# Reading a nanobody interface on a bacterial MPN domain protein

A tryptophan sits in a loop of the target, a bacterial MPN domain-containing protein, and forms a ring-rich patch with a nearby proline and a helical histidine. This tutorial compares a ranked series of nanobody (VHH) variants at that site. All structures and effects on binding described here come from computational prediction, not laboratory measurement.

Target sequence: MTPTALFVPSAAFATMIGHMYDGYPLEACGLLIGSGQRVDRFVPCTNLSRSARVYTIDPKEHLRAERDADDAGREVIGVVHSHTHSEPYPSPTDVAQAPDPSWHYVIVSLKREAPETRSYRIVDGEISEEPIAVA

Starting binder: QLQLVESGGGLVQAGGSLRLSCTASGRTIYMGWFRQGPGKEREFVARIYWASGATYYADSVKGRFTISRDNAKNTLYLQMNSLKSEDTAVYYCAATLLFVGVEPSVWDSWGKGTRVTVSS

Co-folded model of the target and the binder:
Amino acid sequence: MTPTALFVPSAAFATMIGHMYDGYPLEACGLLIGSGQRVDRFVPCTNLSRSARVYTIDPKEHLRAERDADDAGREVIGVVHSHTHSEPYPSPTDVAQAPDPSWHYVIVSLKREAPETRSYRIVDGEISEEPIAVA
Amino acid sequence: QLQLVESGGGLVQAGGSLRLSCTASGRTIYMGWFRQGPGKEREFVARIYWASGATYYADSVKGRFTISRDNAKNTLYLQMNSLKSEDTAVYYCAATLLFVGVEPSVWDSWGKGTRVTVSS
Repeated sequence: MTPTALFVPSAAFATMIGHMYDGYPLEACGLLIGSGQRVDRFVPCTNLSRSARVYTIDPKEHLRAERDADDAGREVIGVVHSHTHSEPYPSPTDVAQAPDPSWHYVIVSLKREAPETRSYRIVDGEISEEPIAVA
Repeated sequence: QLQLVESGGGLVQAGGSLRLSCTASGRTIYMGWFRQGPGKEREFVARIYWASGATYYADSVKGRFTISRDNAKNTLYLQMNSLKSEDTAVYYCAATLLFVGVEPSVWDSWGKGTRVTVSS
């Protein structure tokens, strides 16, 4: 089976990467708004954990993003967070936290000089990668 | 503090059905059900991501129990079908504002519980 790509607008992708670097050396996070496999925008969020290894999205920002998306006829379709010292791959904590099997789980690794971004689906604890198409 | 009030517990014959309700005083990100049987630790039953309604179930209840919610009423439900004596427990409604797994220690709001007794 060939995985369908997650489509991310260039501006949203740039904002996402910038936000991840703004949090370095701590993990940063934010939400993807859109529908299905298409991202409309990235919503930068505050990581309440203040940690280089875990993230906790500010609940007020999360609830606001859900309401705003719903009011606009869109959805929160995924989450982005950074790994400041590890590969762009879901940790056991990331898998345990996954709230919705239809979400896109995007991880930006800042371990190396250039950011490495990957997207995953997490269904019943099983991780599978999907391509990202930036346009 | 989120306040959670369960109802709907009672005595039911094995093979029967029962529906639990839990009314929440405010908004949340996850809600779920846990249960504590006689002499056992509190264990996860099911959770729902409030915004989307996406669900996750413990293996022991898959196919028999259905978690759902009514967003307008801030009410969580647990439909329990094909009940077994092993399902006898105090059932607790729980909520959290964090992305968390199934461990009871990471859920931050709890109801007082409602007793379900399944007779043979």

Numbering runs sequentially along each chain, without an antibody scheme. The patch consists of target W103, P99 and H62. Around it, the target offers helical P59, L63, E66, A96 and Q97, and loop residues including T56, A98 and D100. Each round makes substitutions in the incumbent, the best design so far, and is judged against it.

## Round 1: Y30→G and Y49→S

Q: Binder Y30 lies against target P99 and hydrogen-bonds to the Q97 backbone. Binder Y49 hydrogen-bonds to target H62 and E66 and contacts both, plus P99 and W103. With Y30→G and Y49→S, would the complex be more or less stable?

A: Far less stable, by prediction, with no reliable binding pose. Losing two rings and their hydrogen bonds probably hollows out the interface, though neither substitution can be blamed alone.

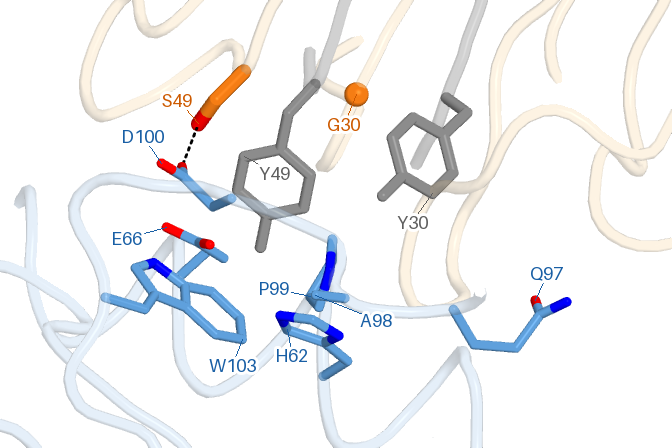
Binder Y30→G and Y49→S, with old side chains in gray, new ones in orange, and target residues including H62, E66, Q97, P99 and W103 in blue. Here and below, any dashes link polar atoms that lie close in one sampled model; the text follows the consensus of the predictions, so the two can differ.

## Round 2: V106→E

Q: Binder V106 has no consistent contact with the target. Is V106→E an improvement over the incumbent?

A: Yes, a predicted improvement, and it is carried forward. The glutamate only grazes target Q97. A polar side chain may suit that amide's surroundings better than valine does.

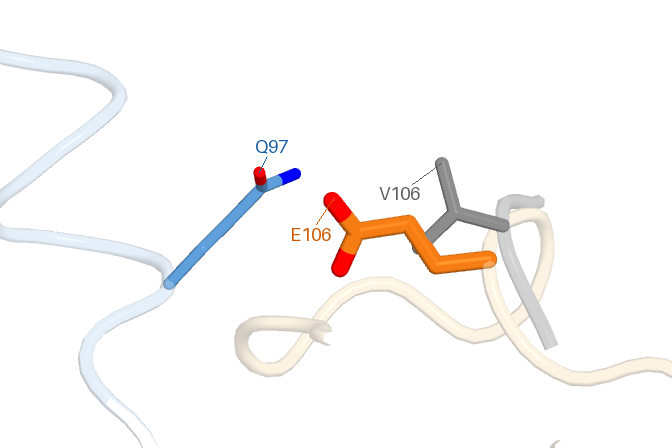
Binder V106→E beside target Q97.

## Round 3: Y30→M

Q: In the incumbent, binder Y30 rests on target P99. Does Y30→M make a better, worse or equivalent binder?

A: A far better one in the prediction, and the new incumbent. Methionine only brushes target P99, while binder R27 gains contact with target L63. A slimmer, flexible side chain may let the surrounding interface settle, although these contacts hardly explain so large a gain.

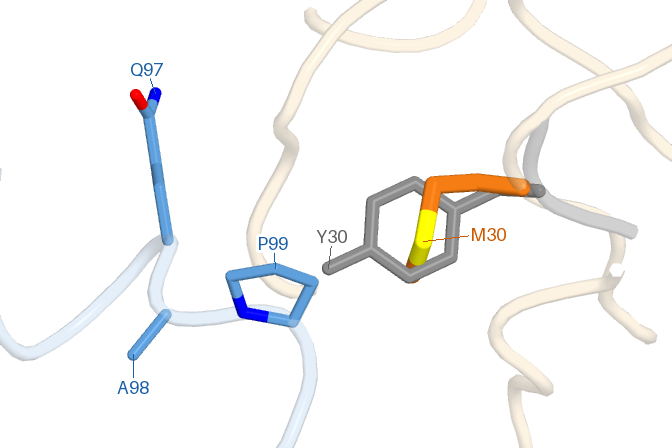
Binder Y30→M near target Q97, A98 and P99.

## Round 4: A54→S and S105→D

Q: Binder A54 sits against target D100, while binder S105 has no lasting target contact. Should A54→S with S105→D count as a gain-of-binding variant?

A: No, it loses predicted binding and is dropped. Binder S54 still meets target D100, and binder D105 finds no steady partner, so the contacts leave the loss unexplained.

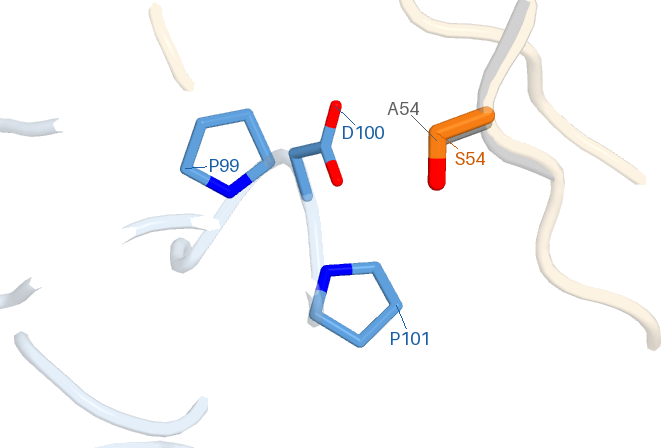
Binder A54→S near target P99, D100 and P101.

## Round 5: G101→H

Q: Binder G101 lightly touches target A96 and Q97. Before G101→H goes on an order sheet, is it expected to hurt binding?

A: Yes, predicted binding suffers greatly. Histidine presses against target A96 and hydrogen-bonds to its backbone. However, binder R47 loses its bond to the target A98 backbone, and binder R27 and Y49 lose their packing against target L63 and H62, respectively. The added bulk seems to buy a local contact by disturbing the wider fit.

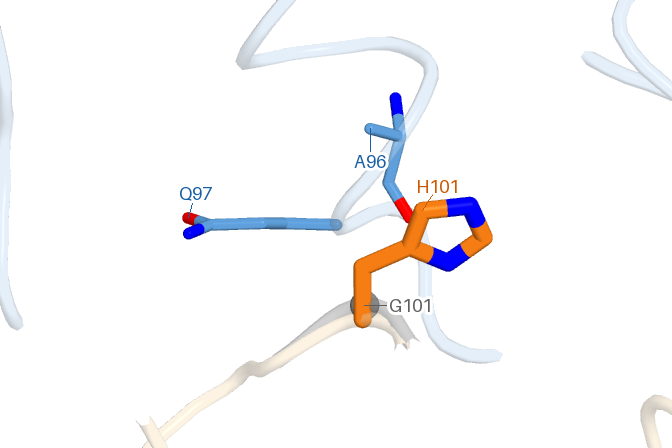
Binder G101→H beside target A96 and Q97.

## Round 6: T28→M and F99→S

Q: Binder T28 skims target L63, and binder F99 nestles among target Y55, I57, H62, P99 and W103. Are T28→M and F99→S together favourable or unfavourable for binding?

A: Strongly unfavourable, as modelled. Methionine still skims target L63, but serine only just reaches target Q97 and P99. Binder M30 gains packing against target P99, while binder E106 loses a hydrogen bond it makes to target Q97 in the incumbent. Removing the ring from its hydrophobic surroundings is the likelier cause, though it is not tested alone.

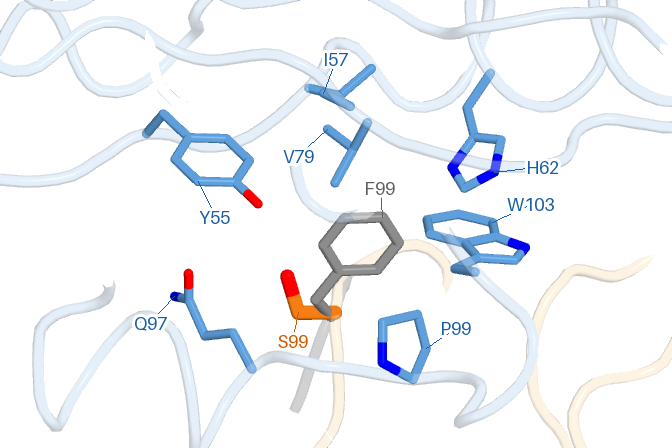
Binder F99→S amid target Y55, I57, H62, V79, Q97, P99 and W103.

## Round 7: G101→A

Q: Binder G101 lies just within reach of target A96 and Q97. If G101→A goes in, is the complex more or less stable?

A: Far less stable in the computation, which finds no dependable pose. Alanine adds only a methyl group, suggesting either very little room or a backbone shape that needs glycine.

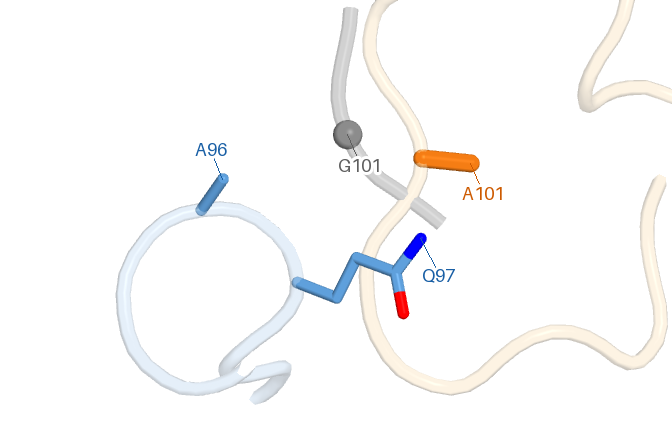
Binder G101→A, laid onto the earlier design's pose, near target A96 and Q97.

## Round 8: R27→Y

Q: Binder R27 leans on target L63. Does R27→Y improve on the incumbent?

A: No, it is predicted to be on par, so arginine stays. Tyrosine leans on the same leucine. Its ring and arginine's aliphatic stem may offer similarly useful nonpolar surfaces.

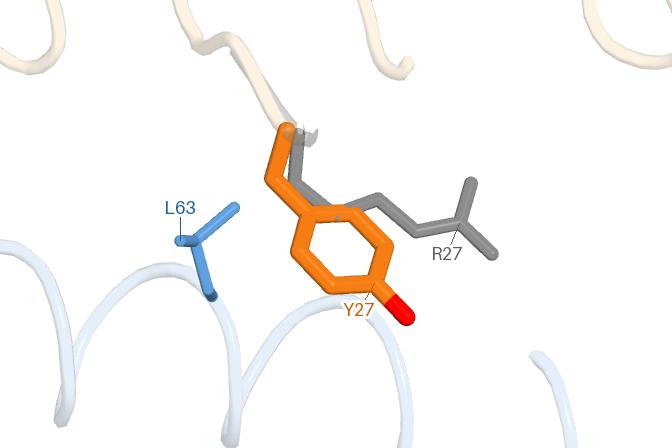
Binder R27→Y beside target L63.

## Round 9: T28→R and L97→T

Q: Binder T28 grazes target L63, and binder L97 covers target P59. How do T28→R and L97→T rate together: better, worse or equivalent?

A: Far worse for predicted binding, with no trustworthy placement on the target. Threonine may be too short and polar to cover the proline, or arginine may be poorly accommodated. The pair cannot separate these explanations.

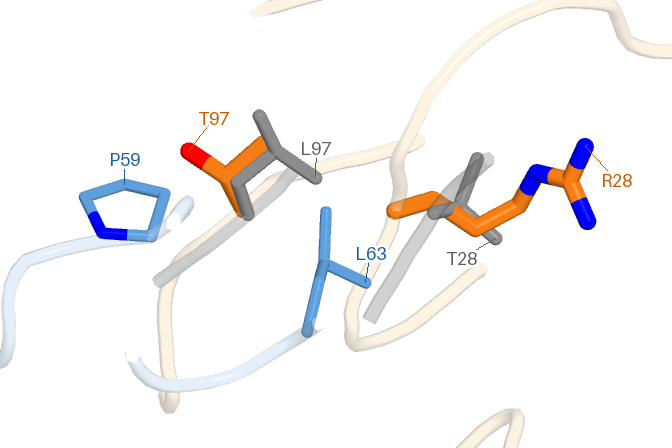
Binder T28→R and L97→T, overlaid on the earlier design's pose, with target P59 and L63.

## Round 10: Y49→R and G101→R

Q: Binder Y49 hydrogen-bonds to target H62 and E66 and also meets P99 and W103. Binder G101 brushes target A96 and Q97. Is Y49→R with G101→R a gain-of-binding variant?

A: No, computed binding falls sharply, and the pose is uncertain. Arginine could in principle pair with target E66, but probably cannot reproduce the tyrosine's fit. The earlier glycine substitutions suggest that replacing binder G101 could also be enough to cause the loss.

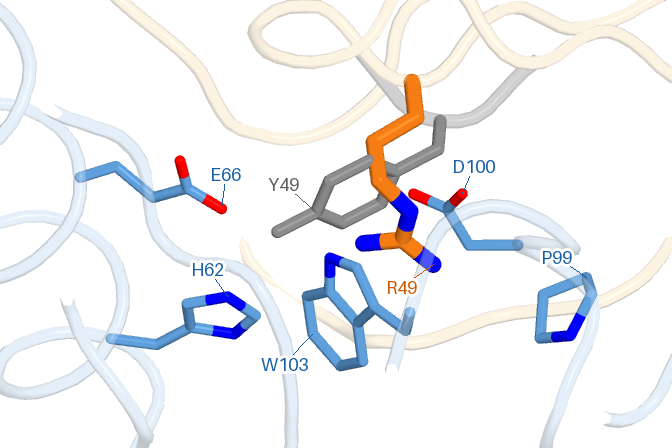
Binder Y49→R with target H62, E66, P99, D100 and W103.

## Round 11: L97→N and F99→H

Q: Binder L97 contacts target P59, and binder F99 contacts target Y55, I57, H62, P99 and W103. Before ordering L97→N with F99→H, should we expect harm to binding?

A: Yes, modelled binding suffers badly, and no convincing pose emerges. Both substitutions keep roughly similar shapes while adding polarity. Burying polar groups without partners is costly, which may explain the joint result.

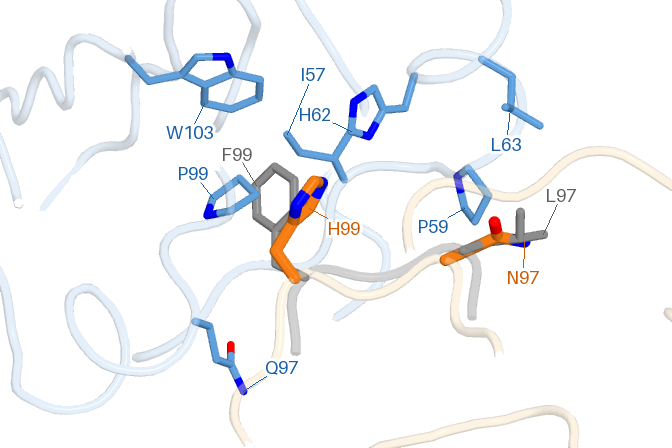
Binder L97→N and F99→H, placed on the earlier design's pose, near target I57, P59, H62, P99 and W103.

## Round 12: G101→Q

Q: Binder G101 makes only faint contact with target A96 and Q97. Is G101→Q favourable or unfavourable?

A: Highly unfavourable in the prediction. Glutamine scarcely reaches target Q97. Binder M30 gains packing against target P99, but binder R27 loses its packing on target L63 and binder E106 its hydrogen bond to target Q97. Even a flexible side chain appears to unsettle the interface here.

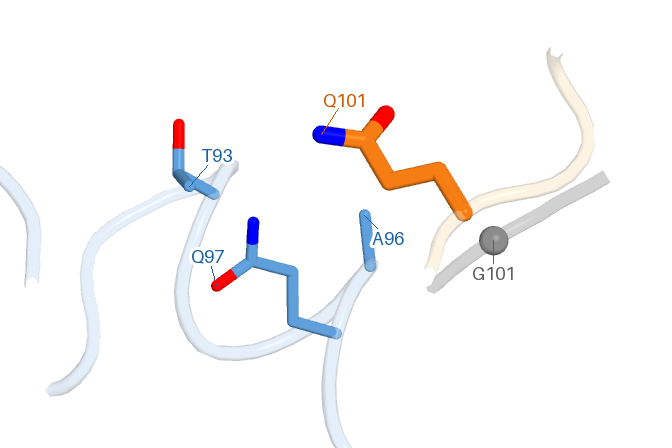
Binder G101→Q near target T93, A96 and Q97.

## Round 13: R47→K

Q: Binder R47 hydrogen-bonds to the backbone of target A98. Would R47→K leave the complex more or less stable?

A: Far less stable, as predicted without any well-defined pose. Lysine keeps the positive charge, so arginine's reach and its flat array of hydrogen-bond donors are probably what matter.

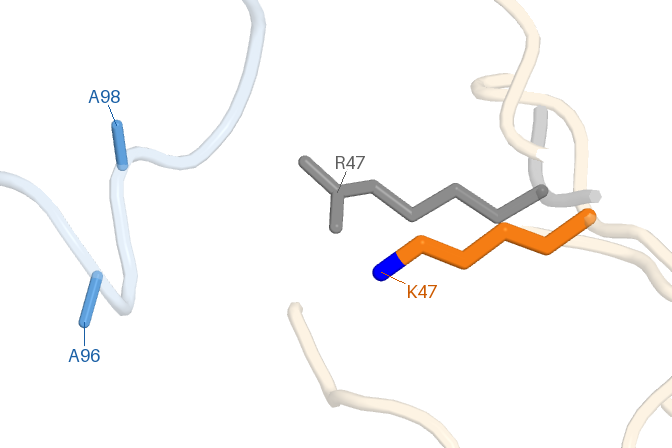
Binder R47→K near target A96 and A98.

## Round 14: Y49→E

Q: Binder Y49 bridges target H62 and E66 by hydrogen bonds, with its ring also against P99 and W103. Is Y49→E an improvement over the incumbent?

A: No, it is a large predicted step backward, and the binder cannot be placed reliably. Glutamate removes the ring and would bring negative charge near target E66, both plausible penalties.

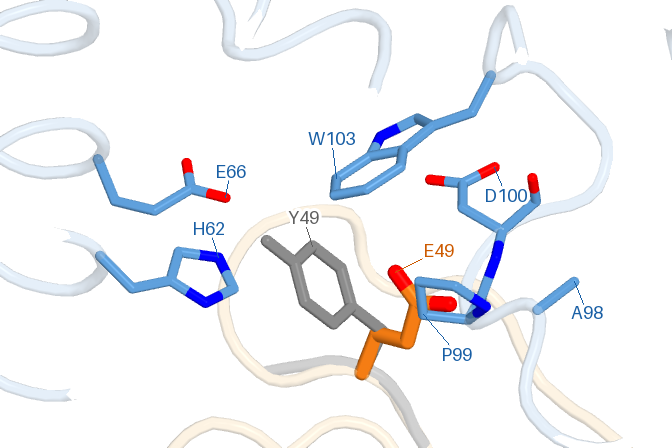
Binder Y49→E, superimposed on the earlier design's pose, near target H62, E66, P99, D100 and W103.

## Round 15: T28→F and R47→M

Q: Binder T28 just meets target L63, and binder R47 hydrogen-bonds to the target A98 backbone. Do T28→F and R47→M give a better, worse or equivalent binder?

A: A far worse one by computation, with no secure pose. Methionine's side chain cannot donate that hydrogen bond, a reading consistent with the lysine result, though the phenylalanine may contribute too.

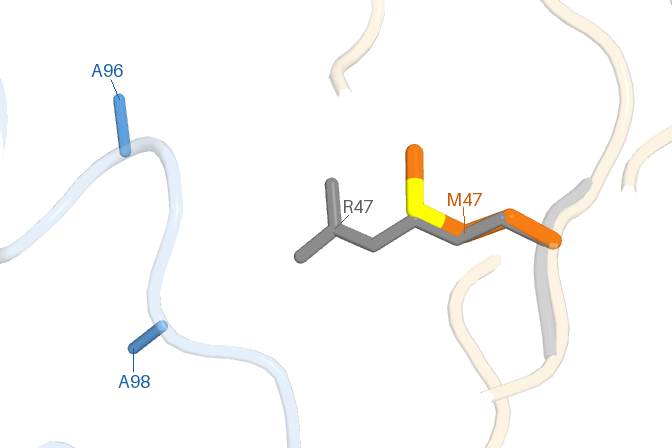
Binder R47→M, laid onto the earlier design's pose, with target A96 and A98.

## Round 16: R27→I and L98→T

Q: Binder R27 rests against target L63, while binder L98 skims target T56 and P59. Should R27→I with L98→T be considered a gain-of-binding variant?

A: Yes, it gains predicted binding and becomes the incumbent. Isoleucine keeps the contact with target L63, threonine settles against target T56, and binder I29 gains packing on target P59. The compact, β-branched side chains may fit more closely, but neither earns the credit alone.

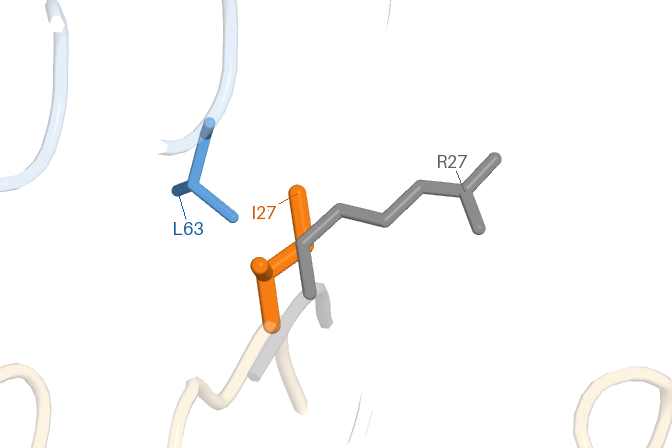
Binder R27→I beside target L63.

## Round 17: M30→W and Y49→F

Q: Binder M30 brushes target P99. Binder Y49 hydrogen-bonds to target H62 and E66 and lies against H62, P99 and W103. Before M30→W and Y49→F are ordered, are they expected to hurt binding?

A: Yes, predicted binding suffers severely, leaving no credible pose. Phenylalanine lacks the hydrogen-bonding hydroxyl, and tryptophan adds bulk where methionine outranks tyrosine. Either or both could be responsible.

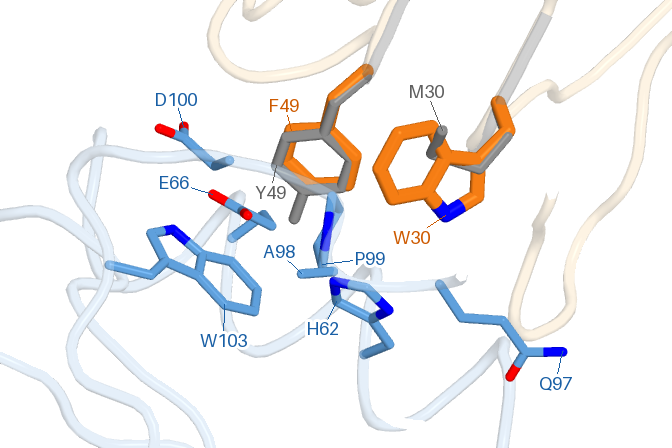
Binder M30→W and Y49→F, overlaid on the earlier design's pose, near target H62, E66, Q97, P99 and W103.

## What this target wants from a binder

The best design overall comes from round 16 and carries R27→I, Y30→M, L98→T and V106→E. Its predicted binding is far better than the start's, and its interface is modelled with confidence.

Final binder: QLQLVESGGGLVQAGGSLRLSCTASGITIMMGWFRQGPGKEREFVARIYWASGATYYADSVKGRFTISRDNAKNTLYLQMNSLKSEDTAVYYCAATLTFVGVEPSEWDSWGKGTRVTVSS

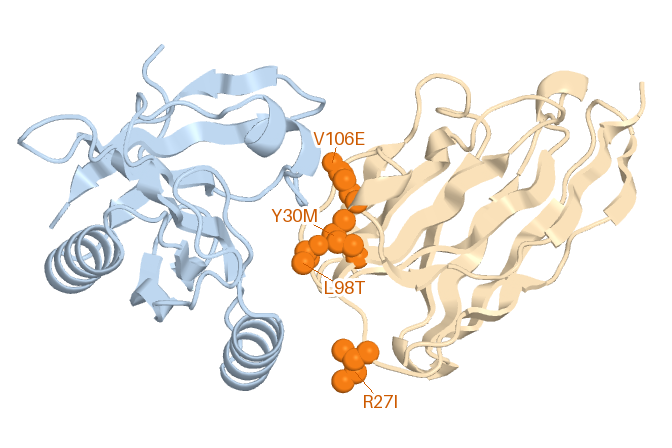
The whole final complex, with the target in pale blue, the binder in pale orange and side chains that differ from the start as orange spheres.

The predictions favour two aromatic binder residues at the central patch. F99 fits among target Y55, I57, H62, Q97, P99 and W103, while binder Y49 adds both ring packing and hydrogen bonds to target H62 and E66. Along the neighbouring stretch, binder R47 bonds to the backbone of target A96 and A98, and binder S52 to target D100.

On the target's helix, the predictions favour nonpolar cover: binder I27 on target L63, binder I29 across target P59, H62 and L63, binder L97 on target P59, and binder A51 on target E66. Binder T98 and A54 meet target T56 and D100, respectively. Methionine at binder position 30 and glutamate at 106 each improve predicted binding despite modest direct contact, and position 27 accepts varied side chains.

The clearest things to avoid in the binder, judging by single substitutions, are a side chain at G101, lysine at 47 and glutamate at 49. Polar replacements for binder L97 or F99 are also disfavoured in the predictions, though that evidence comes only from paired substitutions.